Side-chain replacements in a minibinder against a Pichia Sm domain-containing protein

The target is an Sm domain-containing protein from Pichia, or possibly one domain of it, with the sequence: MSSGKSPVEVPKLEDEQTLNSSAAENMTLPLELIDQCIGKKVRAYLRYHQIYEGTLVGFDDLVNLVLDDVVEISSEETKKEAPIKRMLLSSRALTMIAPID

The starting design is a helical minibinder of 94 residues: SALDKFILREYQNIYEDLAEVKDKAPKDPNVAALAVEALYVKINVVLSMTNSERARRGKKKLEAINSLPTHEEKIDGFLKLAKELIEYYEKAVQ

Co-folded model of the target and the binder:
Amino acid sequence: MSSGKSPVEVPKLEDEQTLNSSAAENMTLPLELIDQCIGKKVRAYLRYHQIYEGTLVGFDDLVNLVLDDVVEISSEETKKEAPIKRMLLSSRALTMIAPID
Amino acid sequence: SALDKFILREYQNIYEDLAEVKDKAPKDPNVAALAVEALYVKINVVLSMTNSERARRGKKKLEAINSLPTHEEKIDGFLKLAKELIEYYEKAVQ
């Protein structure tokens, strides 16, 4: 009865055949757009007006991110702070992500 | 229950994220698409925390919304779905 069983994979129930694959015809692979940002600089917008820039190193299927060489650009004061070598950014804090050059 | 309270908070947080994305109204289609992708995953994760008929119905609604033609329509649909789920869980925790 626990809902905490990790359905890591797509449901394998017999009803999977009732899923309309044509309904996904316009969809890219899961998280394809975020995956295309691996190795690139991104700007992560968080709650409470926090904004970080860093290189996207990786992410998981919950959209938690790992960023390298992170600088908070929320204010002029934070821009002067030393870069953070590596930051784990929870998807719960993340509002939006934008690629930057 | 403690699970119901946790789920309620998760949908409330997602609703706030959706409202912020709608308010920002990103004009760059790549930014809008990334926002939609992340929000879809967030909703799907919380729906997957239970194995109820409501969760199954919610997943069907989520897929229908994600098939809408514009990012704006998707965000509006996600907002409506999240609000419905919040209203349900508000009653469940009382």

The site on the target is largely hydrophobic. It comprises L31 and the helix that follows it (E32, L33, I34, C37), the pair L62 and V63, and L94 with the strand from T95 to P99. Target R47 and R92 add positive charge. All structures and binding effects described here come from computer models of the interface and are not measured. Each mutant is made from, and compared with, the best design so far, called the parent.

1. L34W has a negative predicted effect. In the parent, L34 on binder helix 2 sits among target L33, I34, C37, I97 and P99. The mutant cannot be placed reliably on the target, so its contacts are unknown, but tryptophan is probably too bulky for this pocket.

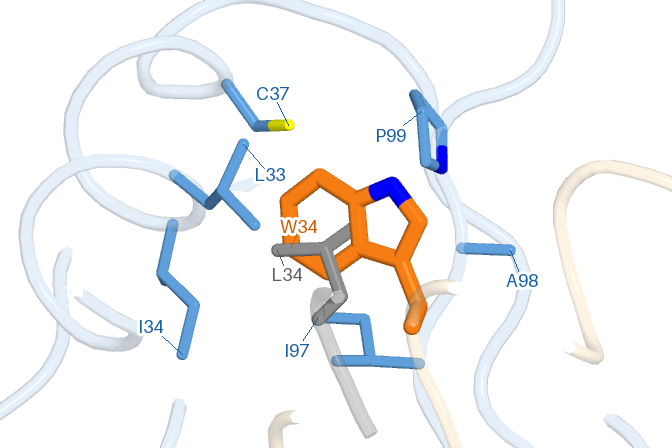
L34W, with the old side chain in gray, the new one in orange, and target L33, I34, C37, I97, A98 and P99 in blue. In every panel, a dashed line is a polar contact in that particular model; the text counts only contacts that most of the models share.

2. For E10R, N13S and E37I together, the predicted effect is negative. On the parent's helix 1, E10 forms a salt bridge with target R92 and N13 hydrogen-bonds to target R47. On helix 2, E37 hydrogen-bonds to the target backbone from L31 to I34. The mutant yields no dependable complex, and the charge reversal, the shortened side chain and the lost carboxylate could each contribute.

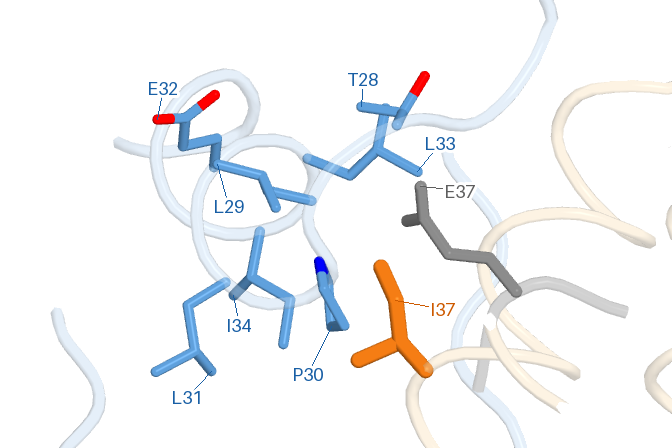
E37I beside target residues T28 to I34.

3. E37N alone is also predicted to have a negative effect. The binder's glutamate meets the start of a target helix, where exposed backbone NH groups favor a negative charge. Asparagine can hydrogen-bond but is neutral, which may explain the loss, although the mutant's binding geometry is uncertain.

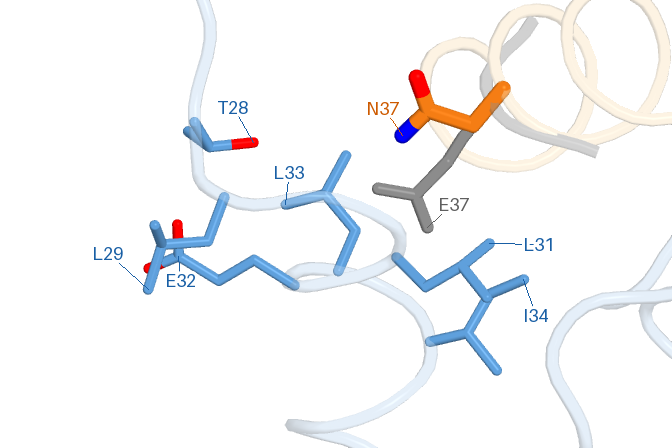
E37N laid onto the parent's pose, near target L31, E32, L33 and I34.

4. Combining L34Y, V45W and M49Y on helix 2 gives a negative predicted effect. In the parent, L34 occupies its hydrophobic pocket, V45 grazes target L62, and M49 makes no lasting contact. No clear binding mode emerges for the mutant. Crowding at binder position 34 would agree with mutant 1, but the replacements cannot be separated.

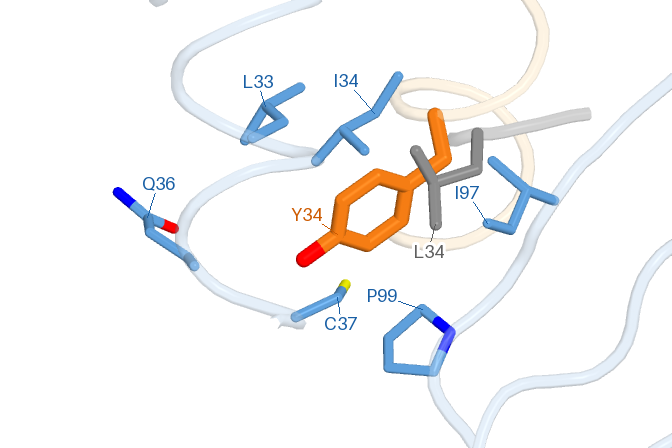
L34Y among target L33, I34, Q36, C37, I97 and P99.

5. The predicted effect of K24I is negative. K24, on binder helix 1, lies against target M96, whereas the mutant's placement is unresolved. A long, flexible lysine may cover the methionine while keeping its charge in water, a role poorly suited to a shorter, branched isoleucine.

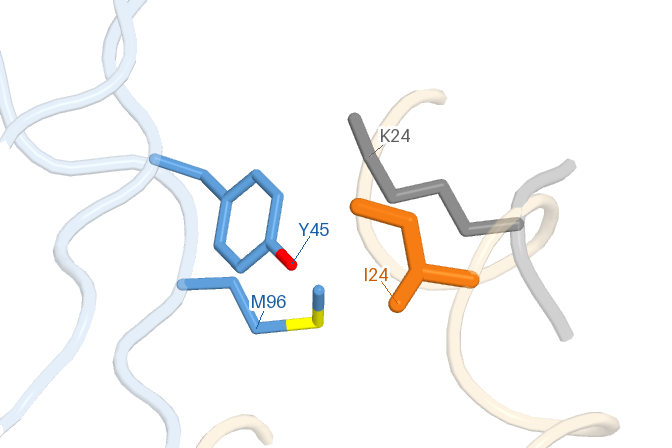
K24I laid onto the parent's pose, with target Y45 and M96.

6. K24E, K61I and S67N jointly have a negative predicted effect. Binder K24 touches target M96, while K61 and S67 on helix 3 have no stable target partner. Losing K24 is a plausible cause in view of mutant 5, but the modelled complex is unreliable and the helix 3 replacements may also matter. The starting design remains the parent.

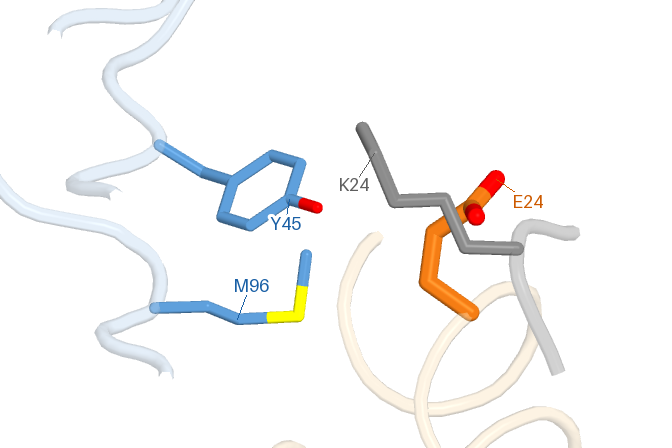
K24E near target Y45 and M96.

7. A38L has a strongly positive predicted effect, and this mutant becomes the parent. The alanine on binder helix 2 scarcely reaches target V63, whereas leucine nestles against V63, L94 and T95. The larger aliphatic side chain appears to fill hydrophobic space that alanine leaves empty.

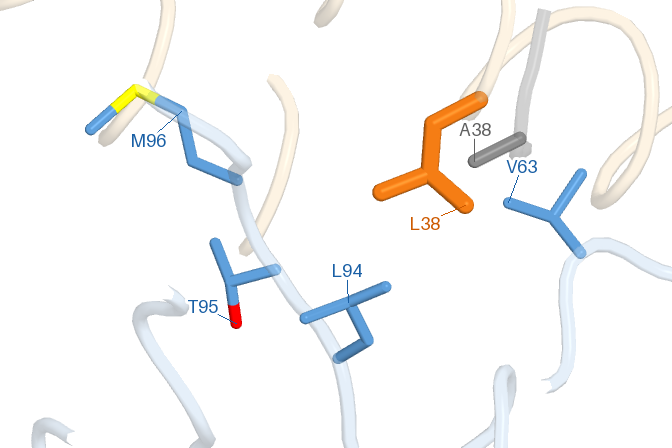
A38L with target V63, L94, T95 and M96.

8. V45M is predicted to be about neutral and is not kept. On binder helix 2, methionine rests against target L62, which valine only brushes. The added contact brings no evident gain, perhaps because ordering a flexible side chain offsets it.

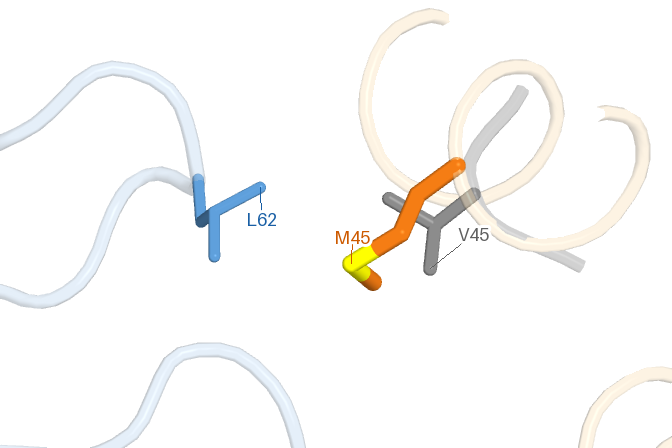
V45M next to target L62.

9. With L38Y, the predicted effect is strongly negative. Tyrosine retains target V63 and L94 and exchanges T95 for I97. Nearby, binder L34 trades target C37 for A98, binder V41 trades target L62 for L31, and binder A35 gains target M96. These shifts suggest that the ring is too large for the space leucine fills and alters the seating of helix 2.

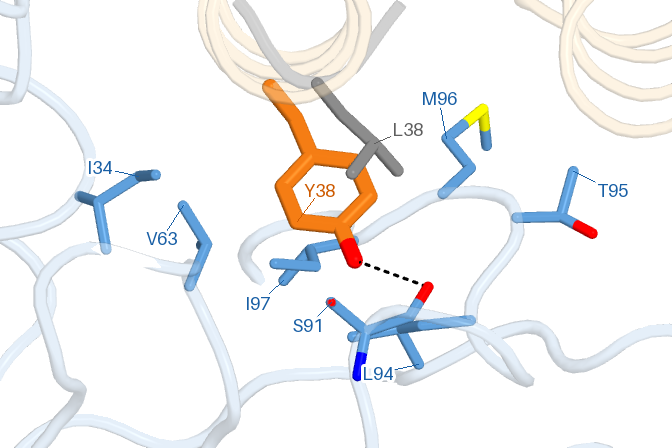
L38Y surrounded by target I34, V63, S91 and L94 to I97.

10. E10K carries a large negative predicted effect. The salt bridge from binder helix 1 to target R92 disappears, and lysine finds no steady partner, while elsewhere binder V41 gains contact with target L31. The likely cost is the exchange of an attractive charge pair for a repulsive one.

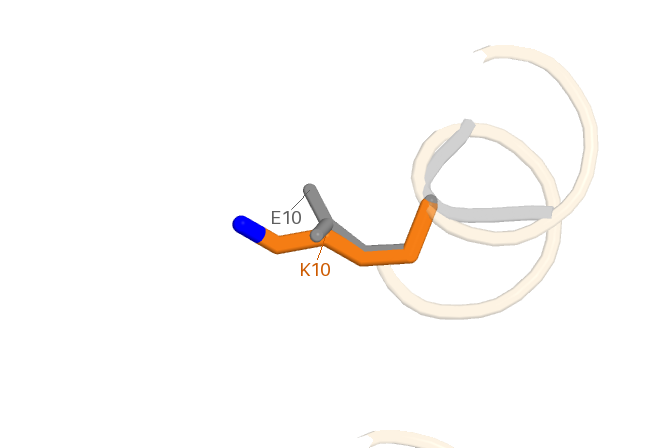
E10K, with the parent laid onto the mutant's pose and no target residue close enough to draw.

11. For L39Y the predicted effect is strongly positive, and the replacement is carried forward with A38L. Leucine at this helix 2 position has no persistent target contact. Tyrosine lies against target T95 and hydrogen-bonds to its backbone, so the gain probably comes from a side chain that both reaches the strand and offers it a polar partner.

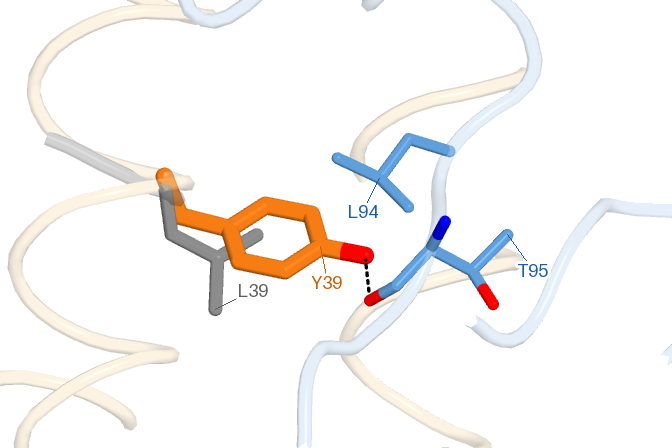
L39Y beside target L94 and T95.

12. L34V gives a negative predicted effect. Valine keeps target I34 and I97 but loses L33, C37 and P99. Taken with the aromatic replacements at binder position 34, this suggests a pocket matched to leucine, which valine underfills and rings overfill.

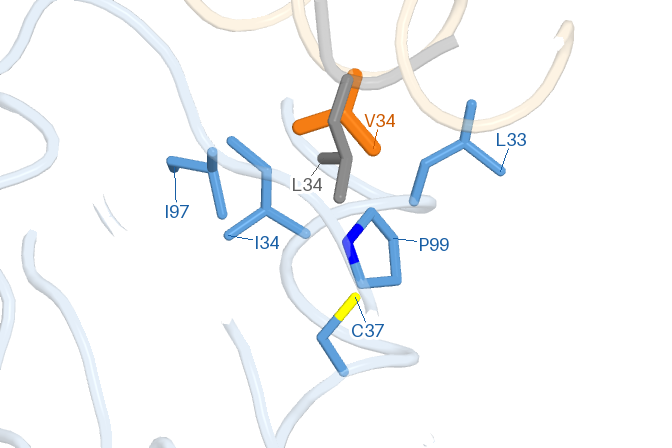
L34V with target L33, I34, C37, I97 and P99.

13. A33Q leaves predicted binding essentially unchanged, and the parent stands. On helix 2, glutamine turns a glancing contact with target L33 into a fuller one, and binder N30 also meets that leucine. These extra contacts do not translate into a benefit.

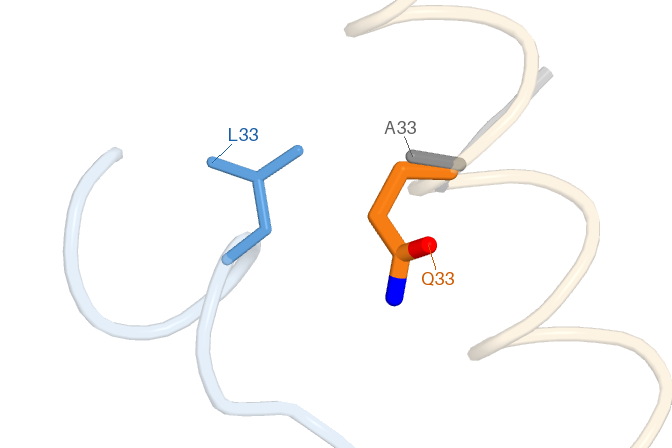
A33Q next to target L33.

14. The predicted effect of E37D is roughly neutral, so glutamate stays. Binder E37 lies against target L31 and L33 and hydrogen-bonds to the backbone of E32, L33 and I34. The shorter aspartate loses those bonds and only skims the two leucines. Since asparagine is unfavorable here, albeit in an earlier parent, charge may matter more than the exact hydrogen bonds.

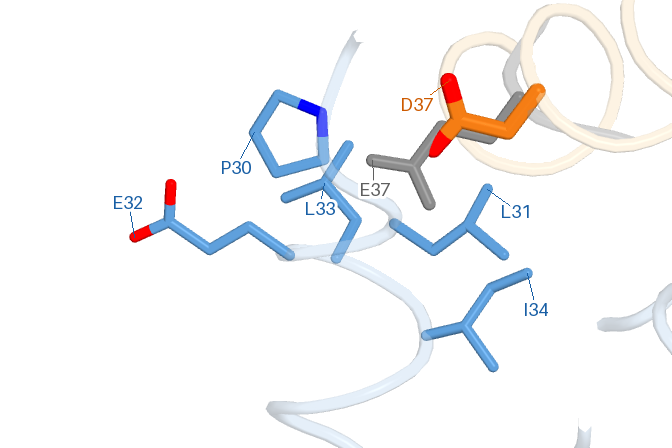
E37D beside target residues P30 to I34.

15. K60E makes no appreciable difference to predicted binding and is not retained. Neither lysine nor glutamate at this position on binder helix 3 engages the target consistently, which presumably explains why the charge reversal is tolerated.

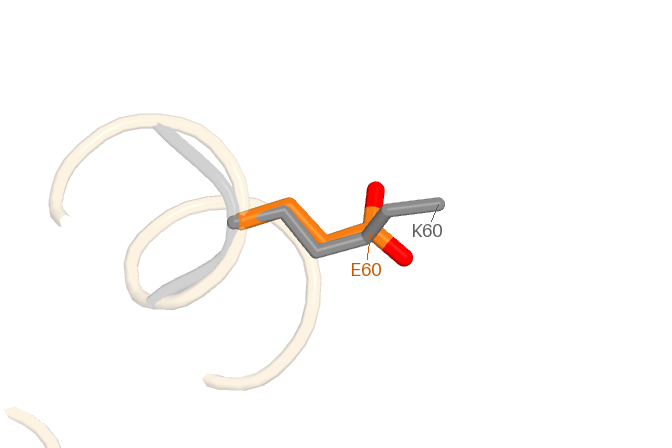
K60E, with no target residue near enough to draw.

16. K42T produces a strongly negative predicted effect. From binder helix 2, lysine hydrogen-bonds to the backbone of target S91 and L94. Threonine holds no contact, probably because it is too short to reach those carbonyls. Binder L34 also loses target I97, while binder V45 gains target L62.

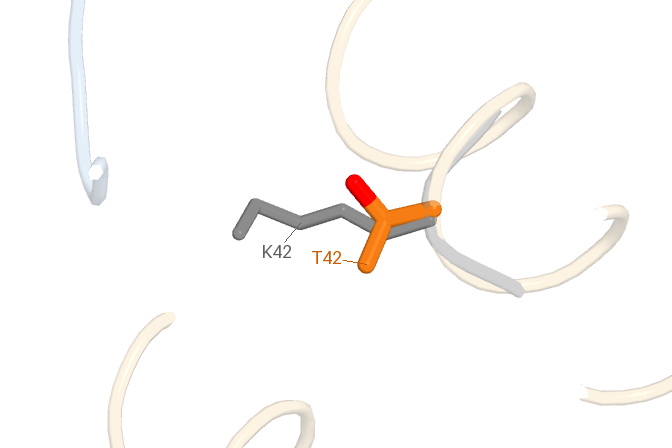
K42T, with the parent laid onto the mutant's pose and no target residue within drawing range.

17. Together, P26L, N30I and A33G have a positive predicted effect, and all are kept. On binder helix 2, I30 sits against target P99, which asparagine hardly reaches, and G33, like alanine, only grazes target L33. On helix 1, position 26 has no regular target contact before or after, while K24 regains target M96. The hydrophobic contact with P99 is a plausible source of the gain, but no mutant isolates it.

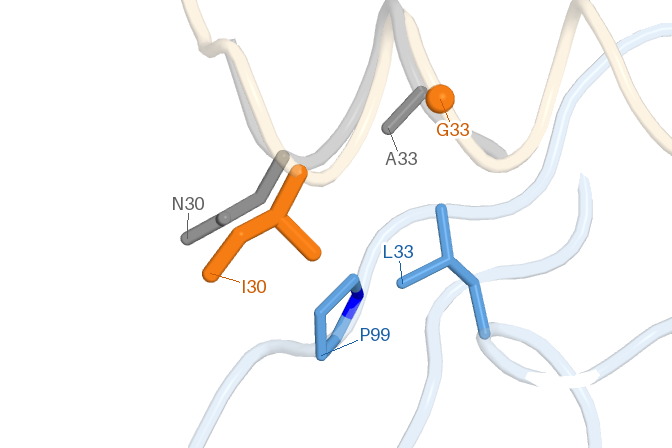
N30I and A33G with target L33 and P99.

The best design overall is mutant 17, which carries P26L, N30I, A33G, A38L and L39Y. Its interface is modelled with confidence, and its predicted binding is far better than that of the starting design. Its sequence is: SALDKFILREYQNIYEDLAEVKDKALKDPIVAGLAVELYYVKINVVLSMTNSERARRGKKKLEAINSLPTHEEKIDGFLKLAKELIEYYEKAVQ

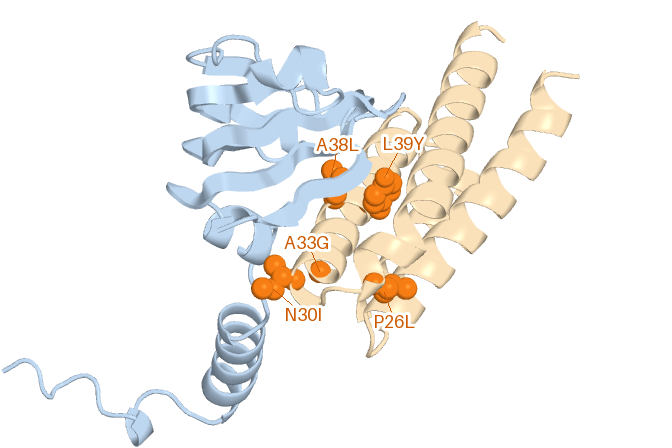
The final complex, with the target in pale blue, the binder in pale orange and the side chains that differ from the start as orange spheres.

The predictions favor a binder whose helix 2 presents well-fitted aliphatic side chains to the hydrophobic site. Leucine is the best residue tried at binder position 34, between the target's helix and strand, and at position 38, against target V63, L94 and T95. At both, the smaller and the aromatic alternatives fare worse. Tyrosine is favored at binder position 39, where it reaches the backbone of target T95. Binder V31 and V41 extend the nonpolar face but are not varied, and a hydrophobic residue at position 30 may help by covering target P99.

Around this core, the predictions favor specific polar residues on the binder: glutamate at position 10 opposite target R92, either acidic residue at 37 by the start of the target helix, lysine at 42 for the backbone of target S91 and L94, and lysine at 24 alongside target M96. They disfavor a positive charge at binder position 10, loss of the charge at 37, and shorter, branched residues at 24 or 42. Larger side chains at binder positions 33 and 45 add contact without a predicted gain.